Student: Let me set out the two chains first.
The target, a DUF7674 domain-containing protein from Atopobiaceae (perhaps one domain of it): MDETKLNTLLLERFPELTGQFEEYTSWQDGIETGCFLTFEDLLLPLARQALNAHDKDFLARMGDFIEELMTSDDEHAVNVATVGLIEGLKAYGNPLIRSFLGPVSLEEFDTMAY
The starting binder, a nanobody: QVQLVESGGGLVQAGGSLRLSCAASGFTVSDVQMHWYRQAPGKEREWVAAIRWYGDSTHYADSVKGRFTISRDNAKNTVYLQMNSLKPEDTAVYYCNVFIIDDDLNSANYWGQGTQVTVSA
Where does the binder sit, and how far can I trust what we say about it?

Tutor: It sits mostly on target helices, with W27, Q28 and Y114 contributing from loops. The surface mixes acids (E23, E40, D41, E87) with greasy residues such as L37, L42, L44, L46 and A91. Numbers simply count along each chain, not by an antibody scheme. Structures and effects alike are computed: each effect rests on how a structure prediction model rates the interface, not on a measurement.

Student: I'm planning to introduce V32N, Q33N and S57R together. In CDR1, V32 has no steady target contact, while Q33 hydrogen-bonds to the target's D41 and packs against it. In CDR2, S57 only grazes E87. What happens to predicted binding?

Tutor: It increases, so this variant becomes the reference. N33 keeps its D41 contacts and adds a hydrogen bond to the backbone of E40. R57 forms a salt bridge with E87 and packs on V83, while N32 still has no steady contact. A positive charge meeting an acid probably helps, but the three mutations arrive together, so none can take the credit yet.

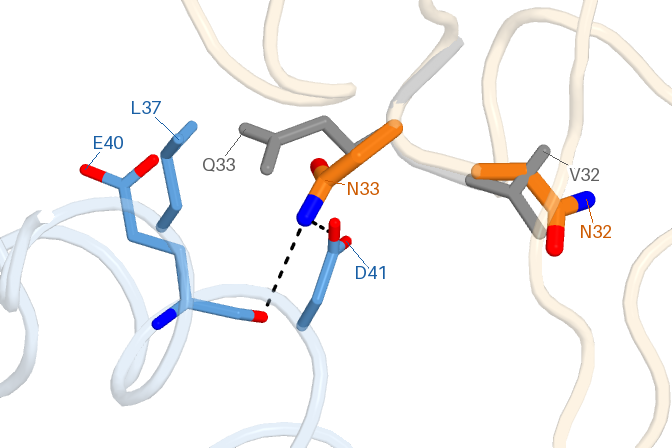
Close-up of V32N and Q33N, with the old side chains gray, the new ones orange and the target's L37, E40 and D41 blue. Dashes in these pictures mark polar contacts in a single prediction; some don't hold up in repeat predictions, and the text doesn't count them.

Student: Now CDR3. S107 hydrogen-bonds to the target's E23. True or false: S107R would boost the binder's predicted affinity for the target?

Tutor: False; predicted affinity goes down, and by a lot. The reference stays. The model can't settle on a position for R107, so there are no new contacts to read. The opposite charge of E23 evidently isn't enough; arginine's much greater size may be the problem.

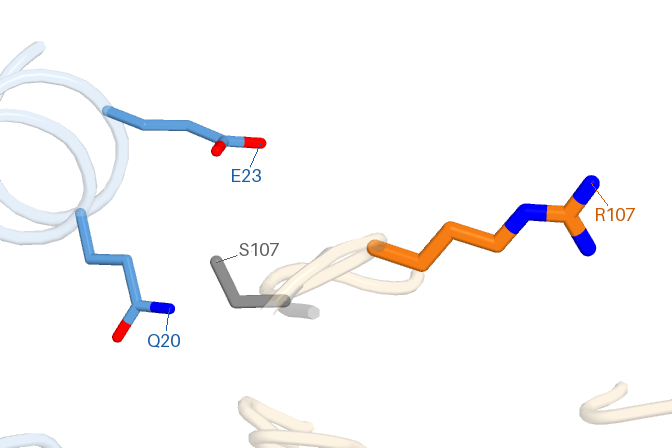
Close-up of S107R, with the target's Q20 and E23.

Student: Back to CDR1, where D31 just brushes the target's R48. True or false: with D31R, the binder is predicted to bind less well than the reference?

Tutor: False; it is predicted to bind better, and it becomes the new reference. Yet R31 makes no steady contact, and some contacts elsewhere disappear, including N33's hydrogen bond to the E40 backbone and W53's packing on R48. The contacts don't explain this gain.

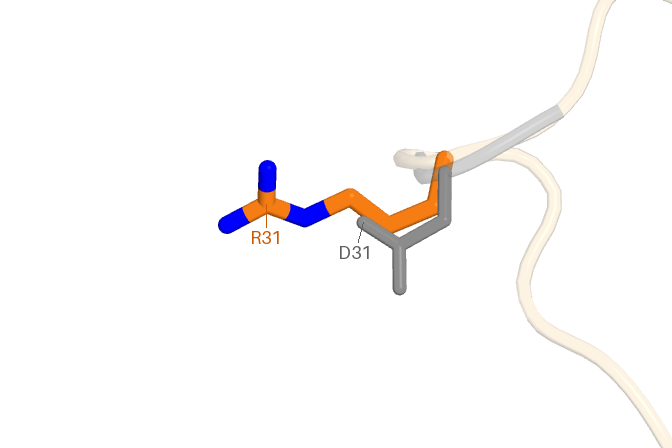
Close-up of D31R, where no target residue is close enough to be drawn.

Student: Claim: the variant carrying R57S, F99G and N109V is a better predicted binder than the reference. R57 has its salt bridge with E87 and packs on V83. In CDR3, F99 packs on the target's E23, Y24 and L42, and N109 lightly touches E23, Y24 and W27. Agree or disagree?

Tutor: Disagree; it is predicted to bind far worse, and the reference holds. None of the three new side chains is placed with confidence. Together they remove a charge and an aromatic ring, which plausibly hurts, but this variant can't say which mutation matters most.

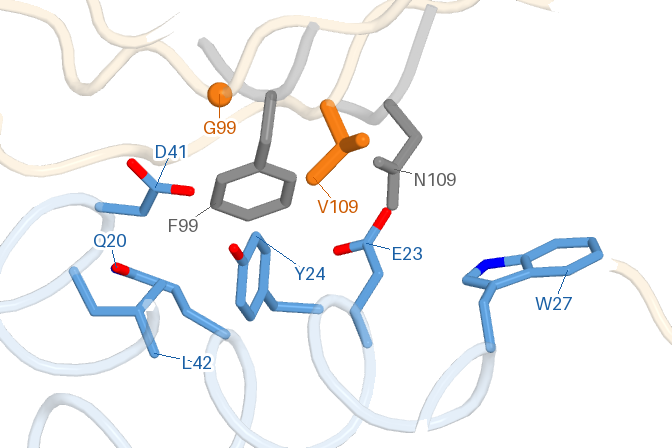
Close-up of F99G and N109V, with the target's Q20, E23, Y24, W27, D41 and L42.

Student: Then one at a time. Y54 in CDR2 packs on the target's L44, E87, G88 and A91. If the binder carried Y54M, would its predicted binding get stronger?

Tutor: No, it would weaken sharply, so the reference is unchanged. M54 still packs on E87 and A91, and reaches Y114, but the contacts with L44 and G88 are gone. The likely reason is that methionine's flexible chain doesn't replace the broad aromatic ring.

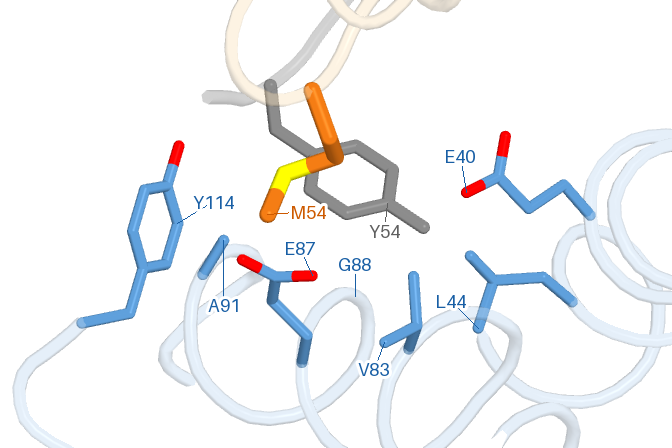
Close-up of Y54M, with the target's E40, L44, V83, E87, G88, A91 and Y114.

Student: Next to it, R52 makes salt bridges with the target's E40 and E87, and its side chain hydrogen-bonds to the backbone of V83. I'm planning to introduce R52D. What happens to predicted binding?

Tutor: It decreases, again by a large margin, and the reference stays. D52 loses all those contacts and puts a negative charge near E40, which is also negative. Repulsion in place of attraction is the probable cause. Y54 picks up a hydrogen bond to E40, but that doesn't rescue the variant.

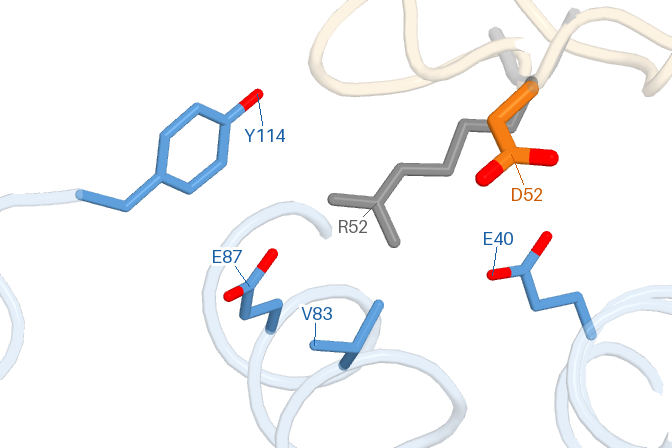
Close-up of R52D, with the target's E40, V83, E87 and Y114.

Student: F99 was part of that triple variant. Here is a single mutation at the same spot, where the ring packs on E23, Y24 and L42. True or false: F99R would boost predicted affinity?

Tutor: False; predicted affinity falls steeply, and we keep the reference. R99 has no dependable position in the model. A charged chain is probably a poor substitute for a greasy ring beside Y24 and L42, even with the acidic E23 nearby.

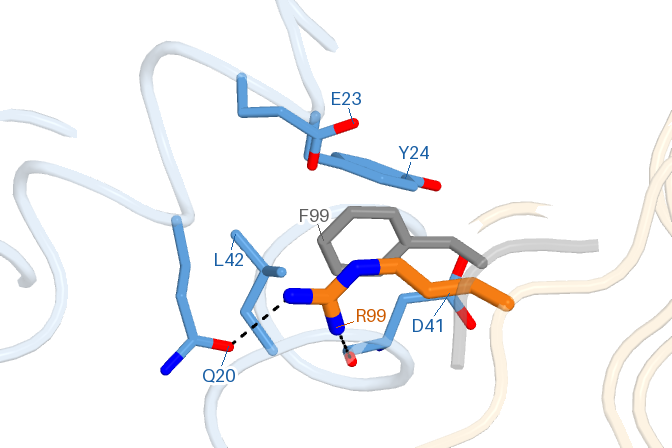
Close-up of F99R, with the target's Q20, E23, Y24, D41 and L42.

Student: Returning to Y54, with its packing on L44, E87, G88 and A91: true or false, with Y54L the binder is predicted to bind less well than the reference?

Tutor: True, it is predicted to bind much less well, so the reference remains. L54 packs on E87, A91 and Y114 but, like methionine there, misses L44 and G88. Leucine is greasy but smaller and not aromatic, which probably costs useful surface. Hydrogen bonds from Y37 to Q28 and from H59 to E40 vanish too.

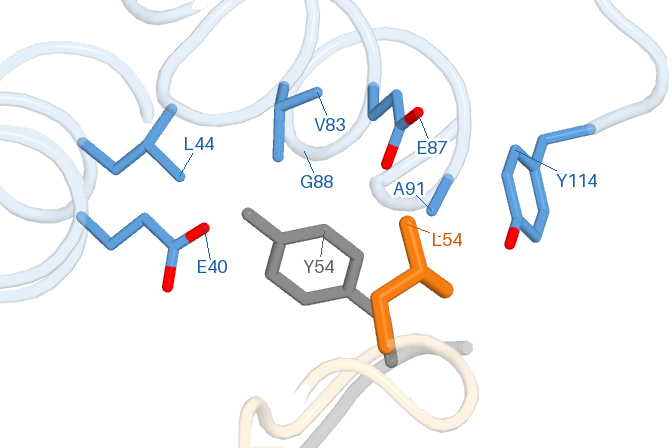
Close-up of Y54L, with the target's E40, L44, V83, E87, G88, A91 and Y114.

Student: Claim: the R57S variant, with nothing else changed, is a better predicted binder than the reference. It would give up the E87 salt bridge and the packing on V83. Agree or disagree?

Tutor: Disagree; it is predicted to be far worse, and the reference stands. S57 has no steady target contact. This isolates position 57: the arginine matters on its own, most likely through its charge pairing with E87. H59 also loses its hydrogen bond to E40.

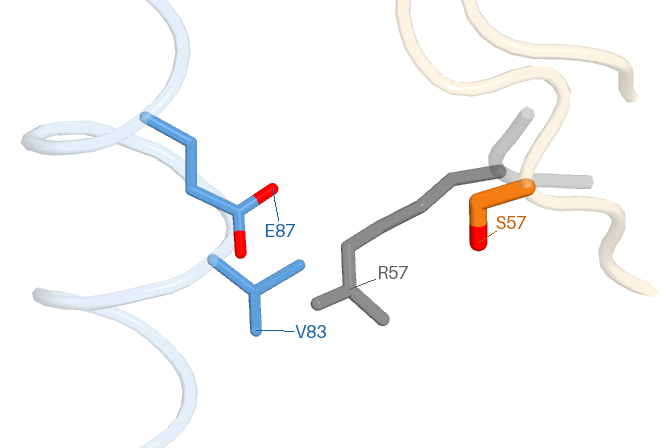
Close-up of R57S, with the target's V83 and E87.

Student: R52D brought in the wrong charge. What about no charge? R52 bridges E40 and E87 and bonds to the V83 backbone. If the binder carried R52M, would its predicted binding get stronger?

Tutor: No, it would weaken greatly instead, and the reference is kept. M52 packs on E40 but can't form a salt bridge. Taken with R52D, this suggests that the positive charge is what counts here, not just a long side chain.

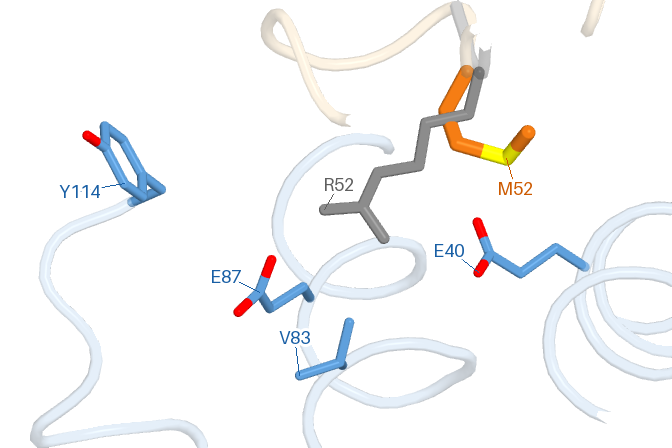
Close-up of R52M, with the target's E40, V83, E87 and Y114.

Student: Near the end of CDR3, N109 only lightly touches the target's E23, Y24 and W27. I'm planning to introduce N109H. What happens to predicted binding?

Tutor: It increases, and this variant becomes the reference. H109's side chain hydrogen-bonds to the backbone of E23 and Y24, and packs on Y24 and W27. An aromatic ring that is also polar seems to suit this spot. A few packing contacts from I101, L105 and S107 are lost along the way.

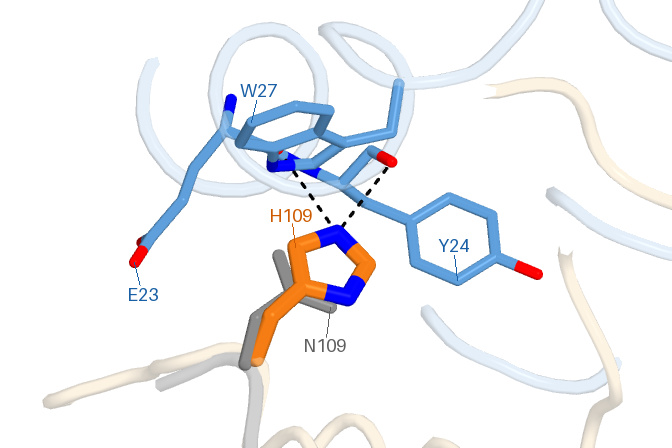
Close-up of N109H, with the target's E23, Y24 and W27.

Student: R31 now sits near the target's R48, which has the same charge. True or false: R31K would boost predicted affinity?

Tutor: False; predicted affinity stays about level, so the reference isn't replaced. K31 barely meets R48. The swap keeps the positive charge, which may be why little changes.

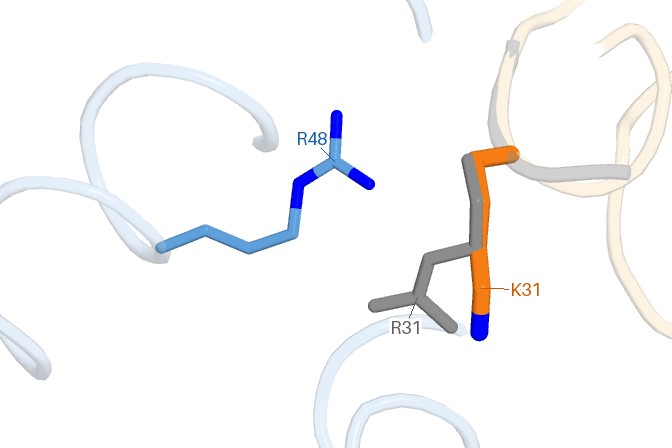
Close-up of R31K, with the target's R48.

Student: G55 in CDR2 has no side chain to offer and only skims the target's Y114. True or false: with G55F, the binder is predicted to bind less well than the reference?

Tutor: False; it is predicted to bind about as well, and the reference stays. F55 packs on E87, A91 and Y114, yet that brings no predicted gain. The contacts alone don't show why.

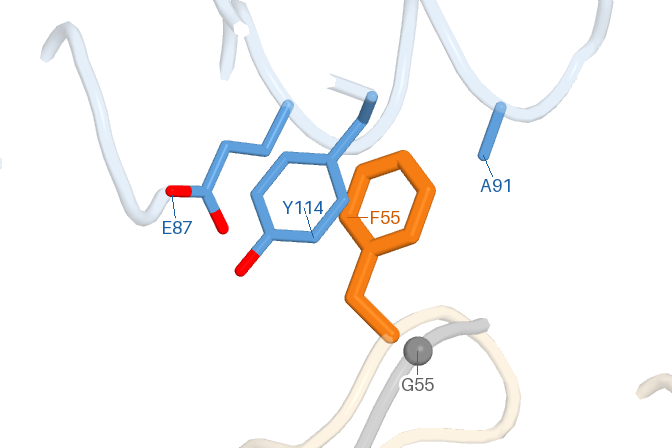
Close-up of G55F, with the target's E87, A91 and Y114.

Student: L105 in CDR3 packs on the target's L46, and its backbone hydrogen-bonds to Q20. Claim: the L105D variant is a better predicted binder than the reference. Agree or disagree?

Tutor: Disagree; it is predicted to bind worse, so we keep the reference. The backbone bond to Q20 survives, but the packing on L46 goes, and I101 loses its own contact with L46. A charged side chain is likely a bad match for greasy L46.

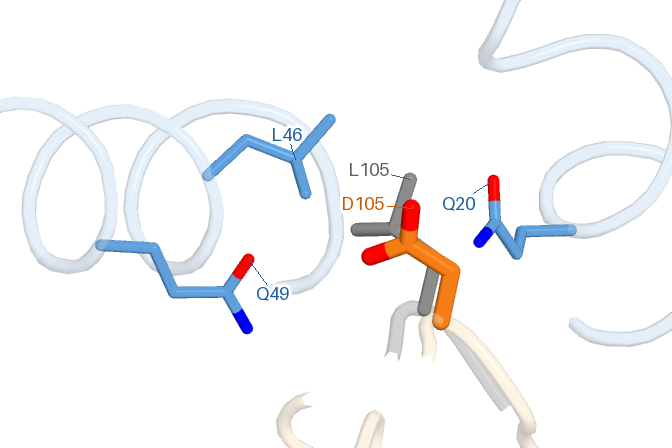
Close-up of L105D, with the target's Q20, L46 and Q49.

Student: F99 packs on E23, Y24 and L42, and arginine failed there. Tryptophan is at least aromatic. If the binder carried F99W, would its predicted binding get stronger?

Tutor: No, it would weaken, and the reference is unchanged. W99 keeps those three contacts and adds D41, but W47 loses Q28, W53 loses A91 and Y54 loses L44. The larger ring may disturb its neighbors, though that is only an inference.

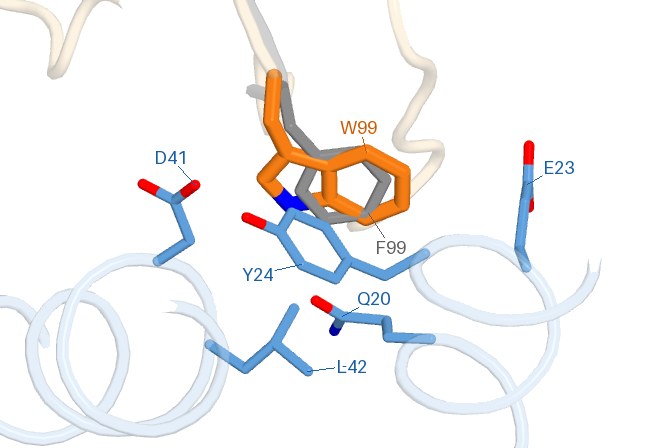
Close-up of F99W, with the target's Q20, E23, Y24, D41 and L42.

Student: H35 in CDR1 hydrogen-bonds to the target's D41. I'm planning to introduce H35G. What happens to predicted binding?

Tutor: It decreases, and the reference stays. G35 has no steady target contact, and Y37 stops packing on Q28. With no side chain, glycine can't replace the polar contact with D41, which probably accounts for the loss.

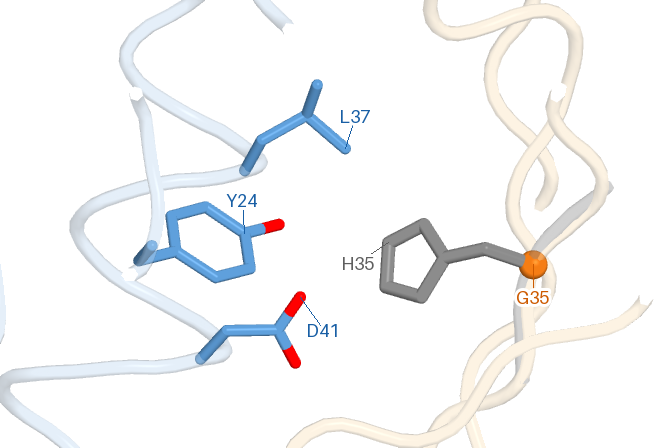
Close-up of H35G, with the target's Y24, L37 and D41.

Student: In the current reference, Y54 packs on L44, E87, G88, A91 and Y114. True or false: Y54V would boost predicted affinity?

Tutor: False; predicted affinity goes down, so the reference holds. V54 keeps E87, A91 and Y114 but loses L44 and G88, just as methionine and leucine do. Once more, a smaller side chain without a ring seems to cover too little.

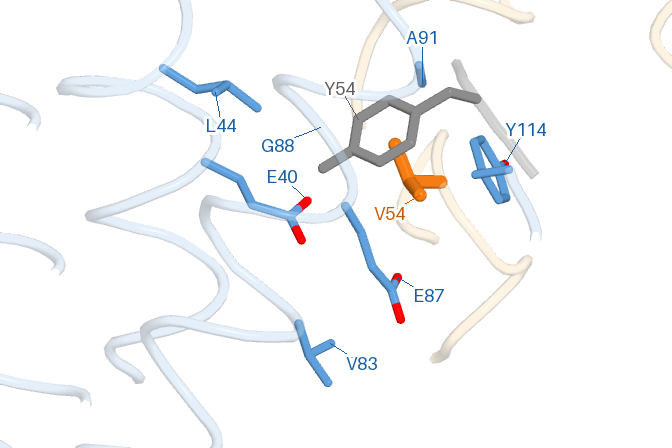
Close-up of Y54V, with the target's E40, L44, V83, E87, G88, A91 and Y114.

Student: Now three histidines in CDR3: L105H, S107H and A108H. L105 packs on L46 and has its backbone bond to Q20, S107 hydrogen-bonds to E23, and A108 barely reaches E23. True or false: with all three, the binder is predicted to bind less well than the reference?

Tutor: True, it is predicted to bind far less well, and the reference stays. H105 bonds to Q49 but gives up L46; H107 trades E23 for a hydrogen bond and packing on Q20; H108 still hardly touches E23. Losing greasy contact with L46 may contribute, but the blame can't be divided among the three.

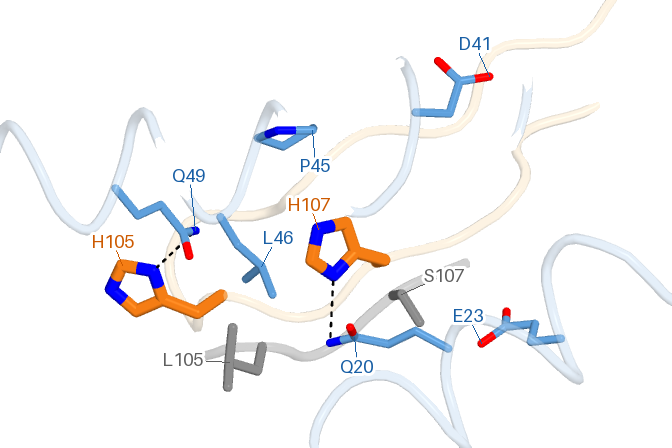
Close-up of L105H and S107H, with the target's Q20, E23, D41, P45, L46 and Q49.

Student: So which design comes out on top?

Tutor: The N109H variant, which carries D31R, V32N, Q33N, S57R and N109H relative to the start. It is predicted to bind far better than the starting design.
The best design: QVQLVESGGGLVQAGGSLRLSCAASGFTVSRNNMHWYRQAPGKEREWVAAIRWYGDRTHYADSVKGRFTISRDNAKNTVYLQMNSLKPEDTAVYYCNVFIIDDDLNSAHYWGQGTQVTVSA

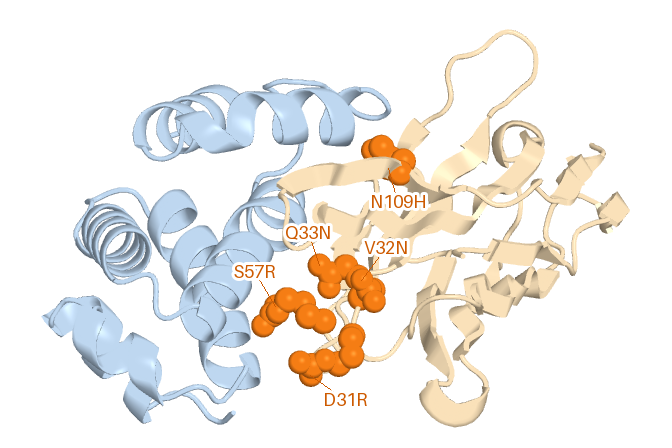
The whole final complex, target pale blue and binder pale orange, with the side chains that differ from the start shown as orange spheres.

Student: What does this target want from a binder, then?

Tutor: The predictions favor positive charge in CDR2 facing the target's acids. Keep arginine at 52, near E40 and E87, and at 57, near E87; neither an acid nor methionine works at 52, and serine fails at 57. Keep tyrosine at 54, since methionine, leucine and valine all fall short.

In CDR3, they favor phenylalanine at 99, with both arginine and the larger tryptophan worse. Position 105 wants a greasy side chain against L46, not an acid. Position 107 favors small, polar serine over arginine, and 109 favors histidine over asparagine. The evidence against glycine at 99, valine at 109 and histidine at 105, 107 or 108 is weaker, because those mutations were only seen in groups.

In CDR1, keep histidine at 35 to meet D41. Arginine at 31 beats aspartate, and lysine does about as well, though the contacts don't say why. The asparagines at 32 and 33 came in alongside S57R, so their own share is unknown. And G55F is a reminder that extra contact doesn't guarantee a better prediction.